The target is a bacterial aspartate kinase, possibly a single domain of the enzyme.

Target sequence: MKKGDKIEFKGIGTIMALIVQKFGGTSVGSTDKIKNVAERVLRQQKQGHQMVVVLSAMSGQTDKLLGLAADMQDMPDPREMDMLLSTGEQVTIALFAMAVKAAGSDAISLLGDQVHIHTDGMHTKARIKEIDTELVHKHLDAGKVVVIAGFQGRG

Starting minibinder sequence: SDDDDADEPTIFVPAAPATPASVLALTRQQAAEMPSRRIPPAVERLTERDVARVLAGEPLVKDDLTMRKEGGYVIIVIRFR

Modelled complex:
């Protein structure tokens, strides 16, 4: 590669960014919808953006898990409830990673407690203000889509 | 029960190379890429002048769009309703 031959722009008016996309359970509520989200994420990655995807449990899954917990205890133990609900998010991130890999790209799934995410103090819901973990940046720099579980609303 | 099911992209744009045109284009592109494809009104009304004010340090705060310069980035949050 010659130094004088490298001057090309990726589209005028386009800037490379770190994009974090949170998708709610309805947006990932079926395998077809998960494939659709993966296609959209990969299209943006091809434009040169680094992509972090935060996924909720598929719609209806949280209510199903809550029903199972209620069968075990009248007032389920909060620690065990968190463990149970996290399985729904793990289903979604695993299916998403499979969809990305089936499309010929790379993804890595991380649990929310493996990443340090700073939130905007102006909102009651978690908002990602800054990605502050070398692990996430290392994978992004390696060209992977980073998929995170652990950001959710309650049904 | 479905509690809060909103999709919410957050974009971290490096501030140094950012121009009003580039940030506006990216913000609109992000809104168009979400599954609903319904553009929030604040994004539809967004102008290069609005972005230039943000790049100069004046935050934009609407129910469906916030944009601020912080920590070497322009941070854009889009909320679909």
């Amino acid at each position: 590669m010659k130094k004088g031959d490298k001057i090309e722009f990726k589209g005028i008016g386009t800037i490379m960014a770190l994009i974090v996309q949170k998708f709610g359970g309805t947006s990932v509520g079926s395998t077809d919808k998960i494939k659709n989200v993966a296609e959209r994420v990969l299209r943006q990655q091809k434009q040169g953006h680094q992509m972090v995807v935060v996924l909720s449990a598929m719609s209806g899954q949280t209510d199903k898990l809550l029903g199972l917990a209620a069968d075990m205890q009248d007032m389920p133990d909060p620690r065990e409830m968190d463990m149970l609900l996290s399985t729904g998010e793990q289903v979604t991130i695993a299916l998403f990673a499979m969809a990305v890999k089936a499309a010929g790209s790379d993804a890595i799934s991380l649990l929310g407690d493996q990443v340090h995410i700073h939130t905007d103090g102006m909102h009651t819901k978690a908002r990602i203000k800054e990605i502050d973990t070398e692990l996430v940046h290392k994978h992004l720099d390696a060209g992977k889509v980073v998929v995170i579980a652990g950001f959710q609303g309650r049904g | 029960s479905d509690d809060d099911d909103a999709d919410e992209p957050t974009i971290f744009v490096p501030a140094a190379p950012a121009t009003p045109a580039s940030v506006l284009a990216l913000t609109r592109q992000q809104a168009a890429e979400m599954p609903s494809r319904r553009i929030p009104p604040a994004v539809e009304r967004l102008t290069e002048r609005d972005v230039a004010r943000v790049l100069a340090g004046e935050p934009l705060v609407k129910d469906d769009l916030t944009m601020r310069k912080e920590g070497g980035y322009v941070i854009i949050v889009i909320r679909f309703r």

Every structure described here, and every effect on binding, comes from computation rather than experiment.

The first mutant combines T10V, I11M and Q30A, and the model ranks it about level with its parent, the starting design. Binder positions 10 and 11 lie in the first strand, which pairs with a strand of the target. V10 keeps the backbone hydrogen bonding to target V20, and M11 rests against target I19 as the isoleucine did. In the binder's first helix, A30 gives up the glutamine's packing on I19 and its hydrogen bonds to target Q21 and Q44. Those bonds appear dispensable, although the other edits could mask a cost. The parent is kept.

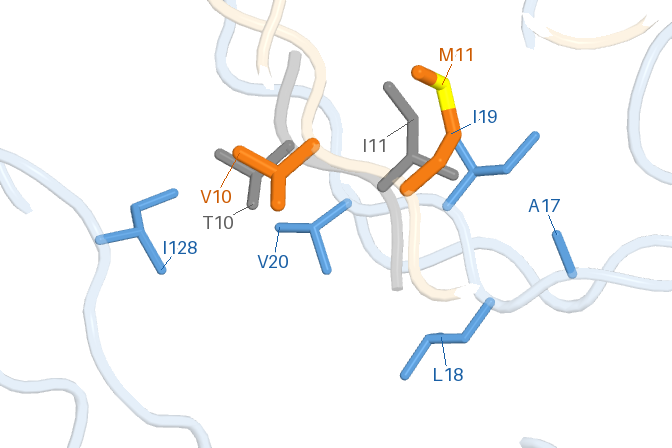
T10V and I11M beside target L18, I19 and V20, with old side chains in gray, new ones in orange and target residues in blue. Here and below, any dashes link polar atoms that lie close in one sampled model; the description keeps to bonds found in a majority of the models.

The single edit S22A leaves the prediction essentially unchanged. In the binder's first helix, S22 lies against target G13 and I15, whereas alanine reaches only I15. The hydroxyl makes no hydrogen bond to the target, which may be why its removal matters so little. The serine stays.

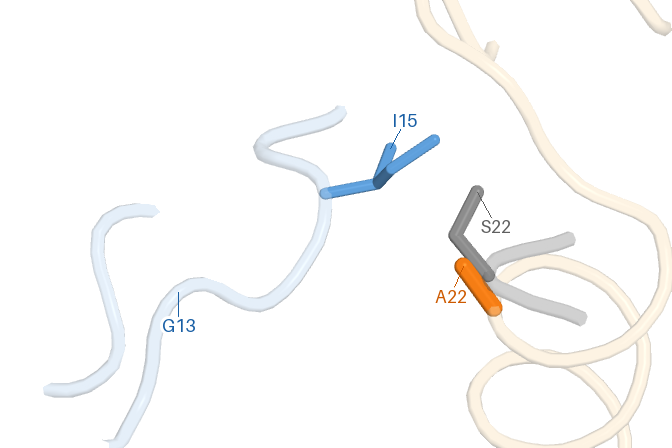
S22A next to target G13 and I15.

With A18G, L26F and E70S, the modelled interface deteriorates. The phenylalanine in the first helix extends the leucine's contact with target H49 to I15 and A17, while the other two edits remove marginal contacts with target I15 and K129. Farther along, binder P35 gains packing on target R40, but Q30 loses its hold on target I19 and Q21, and E33 loses its backbone hydrogen bond to R40. The larger ring may disturb the seating of the helix, though its effect cannot be separated from the other edits.

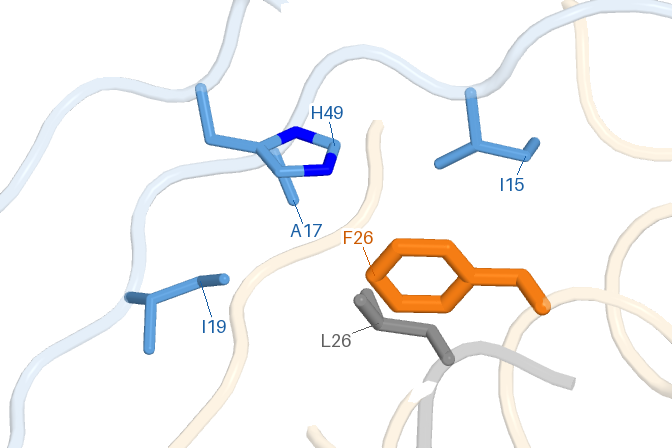
L26F among target I15, A17, I19 and H49.

A mutant carrying S1E, L26R and Q29F comes out far behind in the prediction. In the parent, binder S1 has no lasting contact, L26 leans on target H49, and Q29 hydrogen-bonds to target Q47. The mutant cannot be placed reliably on the target, so there are no new contacts to compare. A charged arginine near the nonpolar target residues I15 and I19 is one possible cause, but this remains a guess.

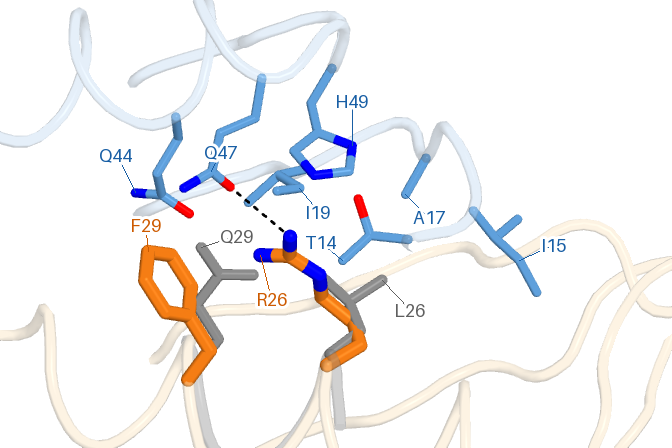
L26R and Q29F with target I15, I19, Q44, Q47 and H49.

The combination of D3W, I11L and Q30L ranks worse than the parent. In the binder's N-terminal loop, W3 makes contacts that the aspartate lacked, packing on target K22 and Q152 and forming a backbone hydrogen bond to K22. However, L11 only grazes target I19. L30 packs on target I19 and Q44 but cannot make the glutamine's hydrogen bonds, and binder E33 no longer packs on Q44. Since methionine preserved the contact at position 11, leucine's shape may fit less well there, although no edit is tested alone.

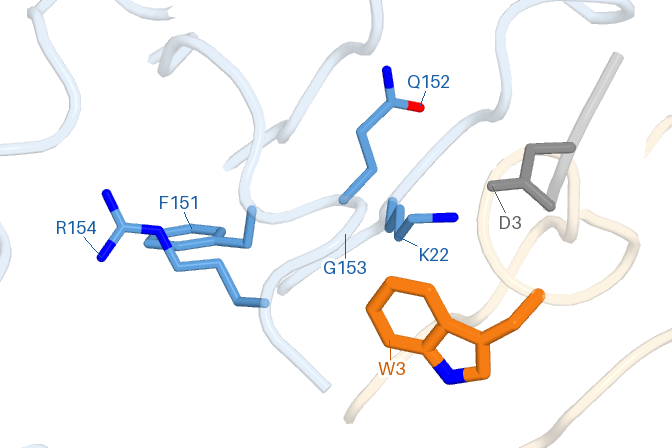
D3W near target K22 and Q152, with the old binder laid onto the new pose.

F12A alone makes binding less likely, by the model. F12, in the binder's first strand, pairs through its backbone with target L18 and spreads its ring over L18, V20, I128, K129 and E130. Alanine keeps the backbone pairing but packs only on I128, which binder T10 now also touches. The loss suggests that this part of the strand needs nonpolar bulk as well as hydrogen bonds.

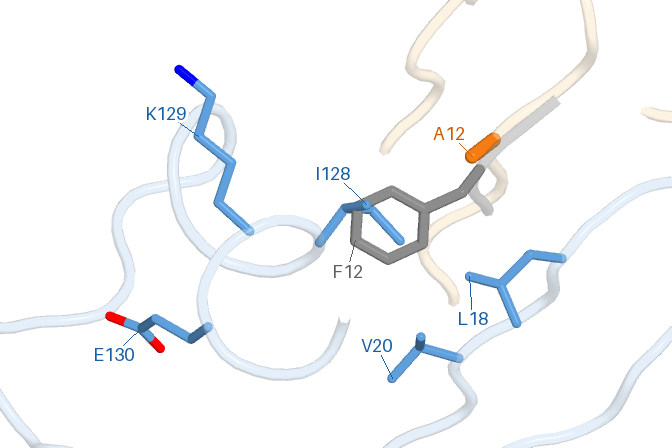
F12A facing target L18, V20, I128, K129 and E130.

When P17A, Q29R and Q30A are made together, the modelled interface improves. The direct contacts do not explain the gain. Binder A17, in a loop, loses the proline's packing on target I15, R29 trades a hydrogen bond to target Q47 for a faint touch, and A30 hardly reaches target Q21 and Q44. The one addition is that binder E33 packs on target R43, already its salt-bridge partner. Alanine and arginine both suit helices, so the first helix may settle more favorably, but no single edit can take the credit. This mutant becomes the parent, with all three edits carried forward.

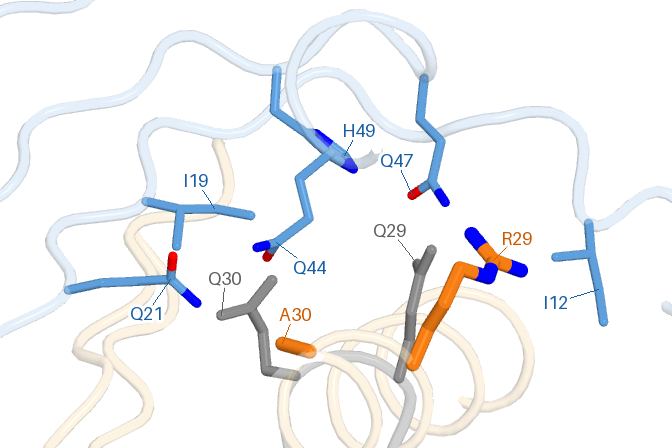
Q30A and Q29R opposite target I19, Q21, Q44 and Q47.

Adding S22F, L26A and I75K gives a mutant that ranks far worse. Binder F22 reaches beyond target I15 to M16, A17 and H49, while A26 keeps only a trace of the leucine's already light contacts. K75, in the fourth strand, just brushes target K129. The binder shifts, gaining contacts with target Q21 and R40 but bringing its R29 close to the like-charged target R43. Binder A6 loses its bond to target K22, and D7 its contacts with target F23 and S27. Position 22 accepted alanine, so the bulky ring may be displacing the helix, though the other edits could contribute.

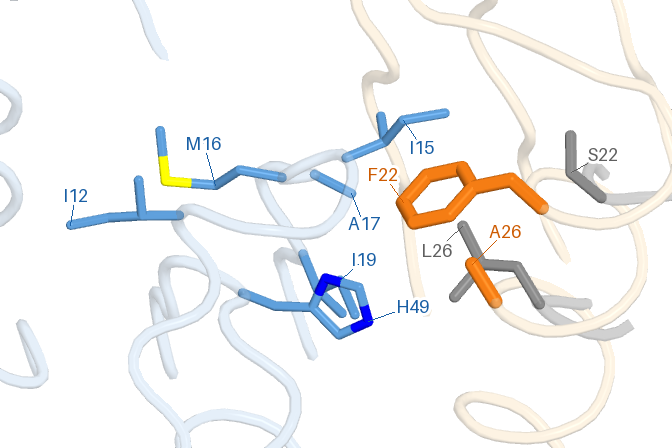
S22F and L26A beside target I15, M16, A17 and H49.

The set T10V, A32I and M34E falls behind the parent in the prediction. V10 again preserves the pairing with target V20, and I32 loses the alanine's slight contact with target R40. In the loop after the binder's first helix, M34 had packed on target Q21 and F23 and bonded through its backbone to R40. Glutamate instead hydrogen-bonds to Q21 and forms a salt bridge with R40. Yet the binder moves, its A6 and E8 lose their bonds to target K22, and its E33 stops packing on target R43. The new polar contacts seem a poor exchange for the methionine's packing.

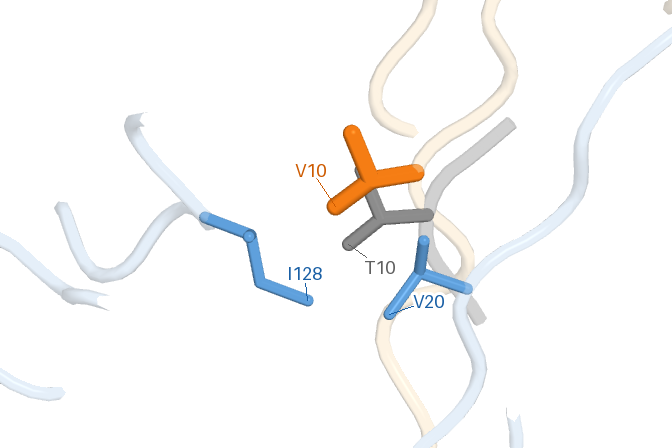
T10V beside target V20 and I128.

D7E lengthens one side chain by a methylene group, and the modelled interface deteriorates sharply. From the binder's N-terminal loop, D7 packs on target F23 and hydrogen-bonds to both S27 and the backbone of G24, near the start of a target helix. Glutamate retains the F23 and S27 contacts but misses G24. The backbone bonds from binder A6 and E8 to target K22, and from binder M34 to target R40, also disappear. Because the charge is unchanged, the site appears to depend on the exact reach of aspartate.

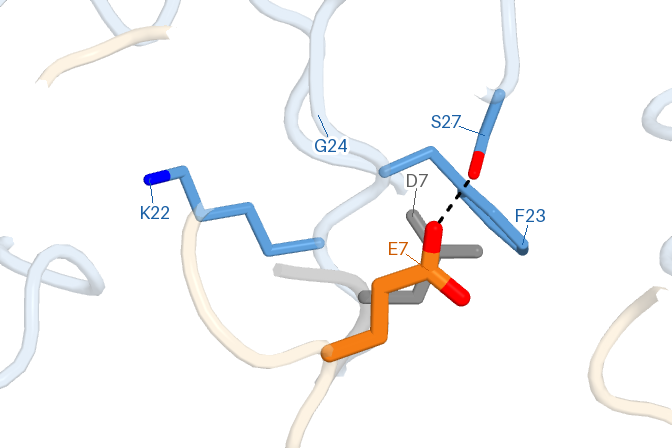
D7E with target K22, F23, G24 and S27.

The mutant with D3V, D4Y and D7Y is much less likely to bind, by the model. V3 loses a marginal contact with target K22, and Y4 merely skims target S27, whereas D4 made backbone hydrogen bonds to K22 and S56. Y7 packs on target K22 and F23 but bonds to neither G24 nor S27. The binder shifts and loses the same backbone bonds from A6, E8 and M34 as with D7E. This fits a need for aspartate at position 7, although three acidic residues are removed at once.

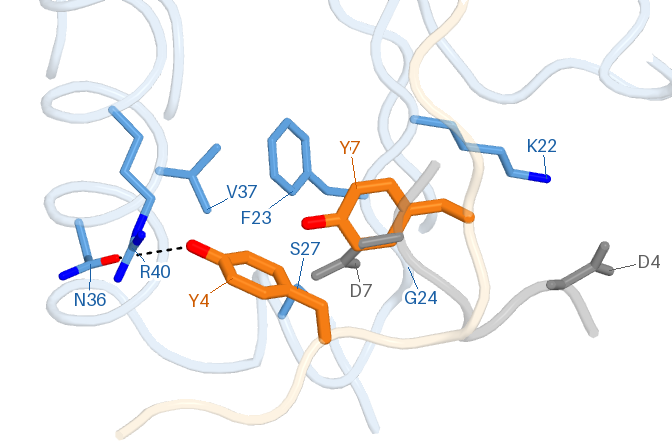
D7Y and D4Y near target K22, F23, G24 and S27.

With T10W, the ranking holds about steady. The tryptophan maintains the binder strand's pairing with target V20 and adds packing on target R127 and I128. There is evidently room for a large side chain, but filling it brings no clear predicted benefit, so the parent keeps its threonine.

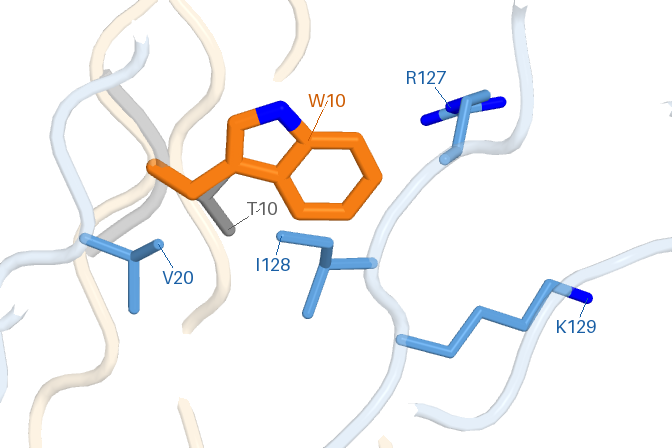
T10W against target V20, R127 and I128.

F12A, now made in the current parent, ranks far worse. Here the binder's ring packs on target L18 and V20, and alanine loses both contacts while keeping the backbone pairing with L18. Binder R29 gains packing and a hydrogen bond with target Q47, which do not compensate. A predicted loss in two backgrounds strengthens the inference that the ring itself matters.

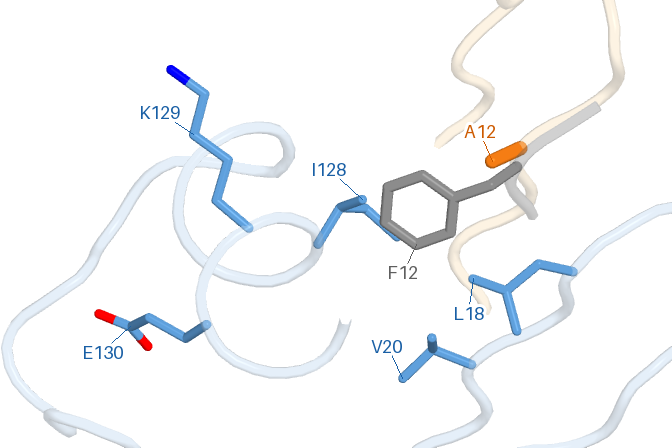
F12A opposite target L18 and V20.

Together, A6S, T10A and E33Q put the mutant far behind in the prediction. S6 and A10 retain their backbone bonds to target K22 and V20. At the end of the binder's first helix, E33 had a salt bridge with target R43 and a backbone bond to R40. The neutral glutamine loses both and hydrogen-bonds to target Q44 and Q47 instead. The binder shifts, M34 and P35 leave target F23, and M34 loses its own bond to R40. The missing charge is a plausible cause, though it is not isolated.

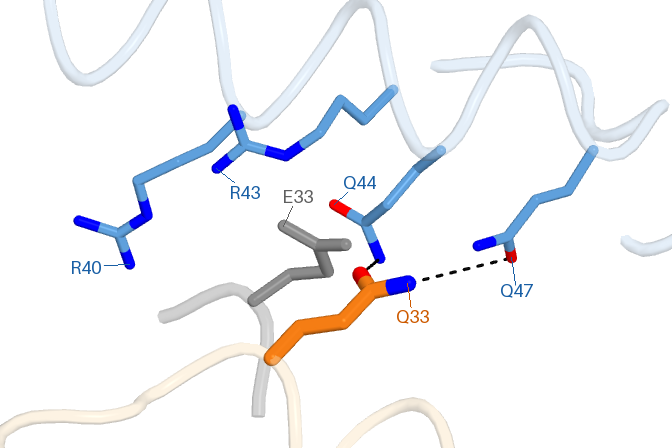
E33Q among target R40, R43, Q44 and Q47.

The single edit P9I ranks better than the parent. In the binder's first strand, proline makes only glancing contact with target V20 and Q21, whereas isoleucine packs against Q21. Proline also lacks a backbone NH and fits strands poorly, while the β-branched isoleucine favors them. The gain may therefore reflect both closer packing and a more regular strand. The edit is carried forward into a new parent.

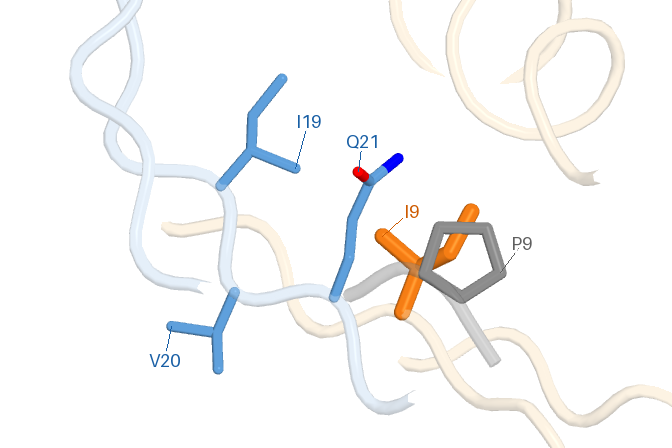
P9I beside target I19, V20 and Q21.

With S1D, R29Q and M34G, the modelled interface deteriorates. Binder position 1 stays clear of the target, and Q29 regains its hydrogen bond to target Q47. G34, however, loses the methionine's packing on target Q21 and F23 and its backbone bond to R40. As the binder shifts, its D5 loses hydrogen bonds to target T26, and its D7 no longer packs on F23. As with M34E, the result suggests that methionine helps hold this region in place, though other edits again accompany the change.

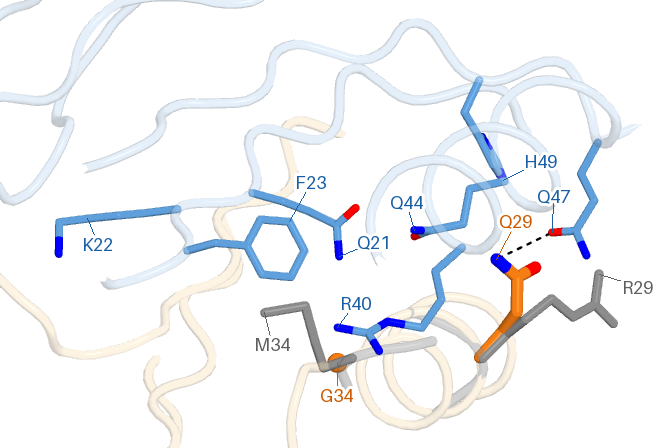
M34G and R29Q near target Q21, F23, R40 and Q47.

The best design is thus the P9I mutant, which also carries P17A, Q29R and Q30A. It ranks far better than the starting design, and its interface is predicted with confidence.

Final sequence: SDDDDADEITIFVPAAAATPASVLALTRRAAAEMPSRRIPPAVERLTERDVARVLAGEPLVKDDLTMRKEGGYVIIVIRFR

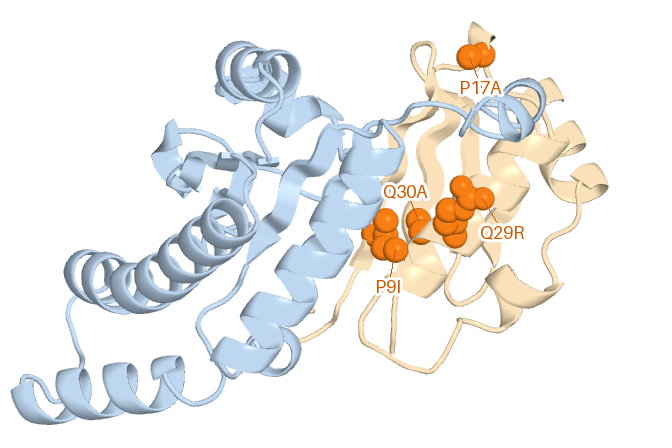
The whole final complex, with the target in pale blue, the binder in pale orange and the side chains that differ from the start as orange spheres.

For this target, the predictions favor a binder strand, positions 8 to 12, that pairs with target L18, V20 and K22. They prefer isoleucine to proline at position 9 and phenylalanine to alanine at position 12. Binder position 11 suits a nonpolar side chain that reaches target I19, while position 10 accepts threonine, valine or tryptophan. Ahead of the strand, the model favors an acidic loop, with binder D5 bonding to target G25 and T26 and, above all, aspartate at position 7 bonding to G24 and S27.

With less certainty, because the edits came in groups, the predictions favor glutamate at binder position 33 to pair with target R43, and methionine at 34 to pack on target Q21 and F23. Along the binder's helix, they favor a small residue at 22 and leucine at 26, both against target I15, and do not require hydrogen bonds from 29 or 30. The changes to avoid, by the model, are lengthening D7, trimming F12, and adding bulk or polar contacts at the expense of the backbone bonds to target K22 and R40.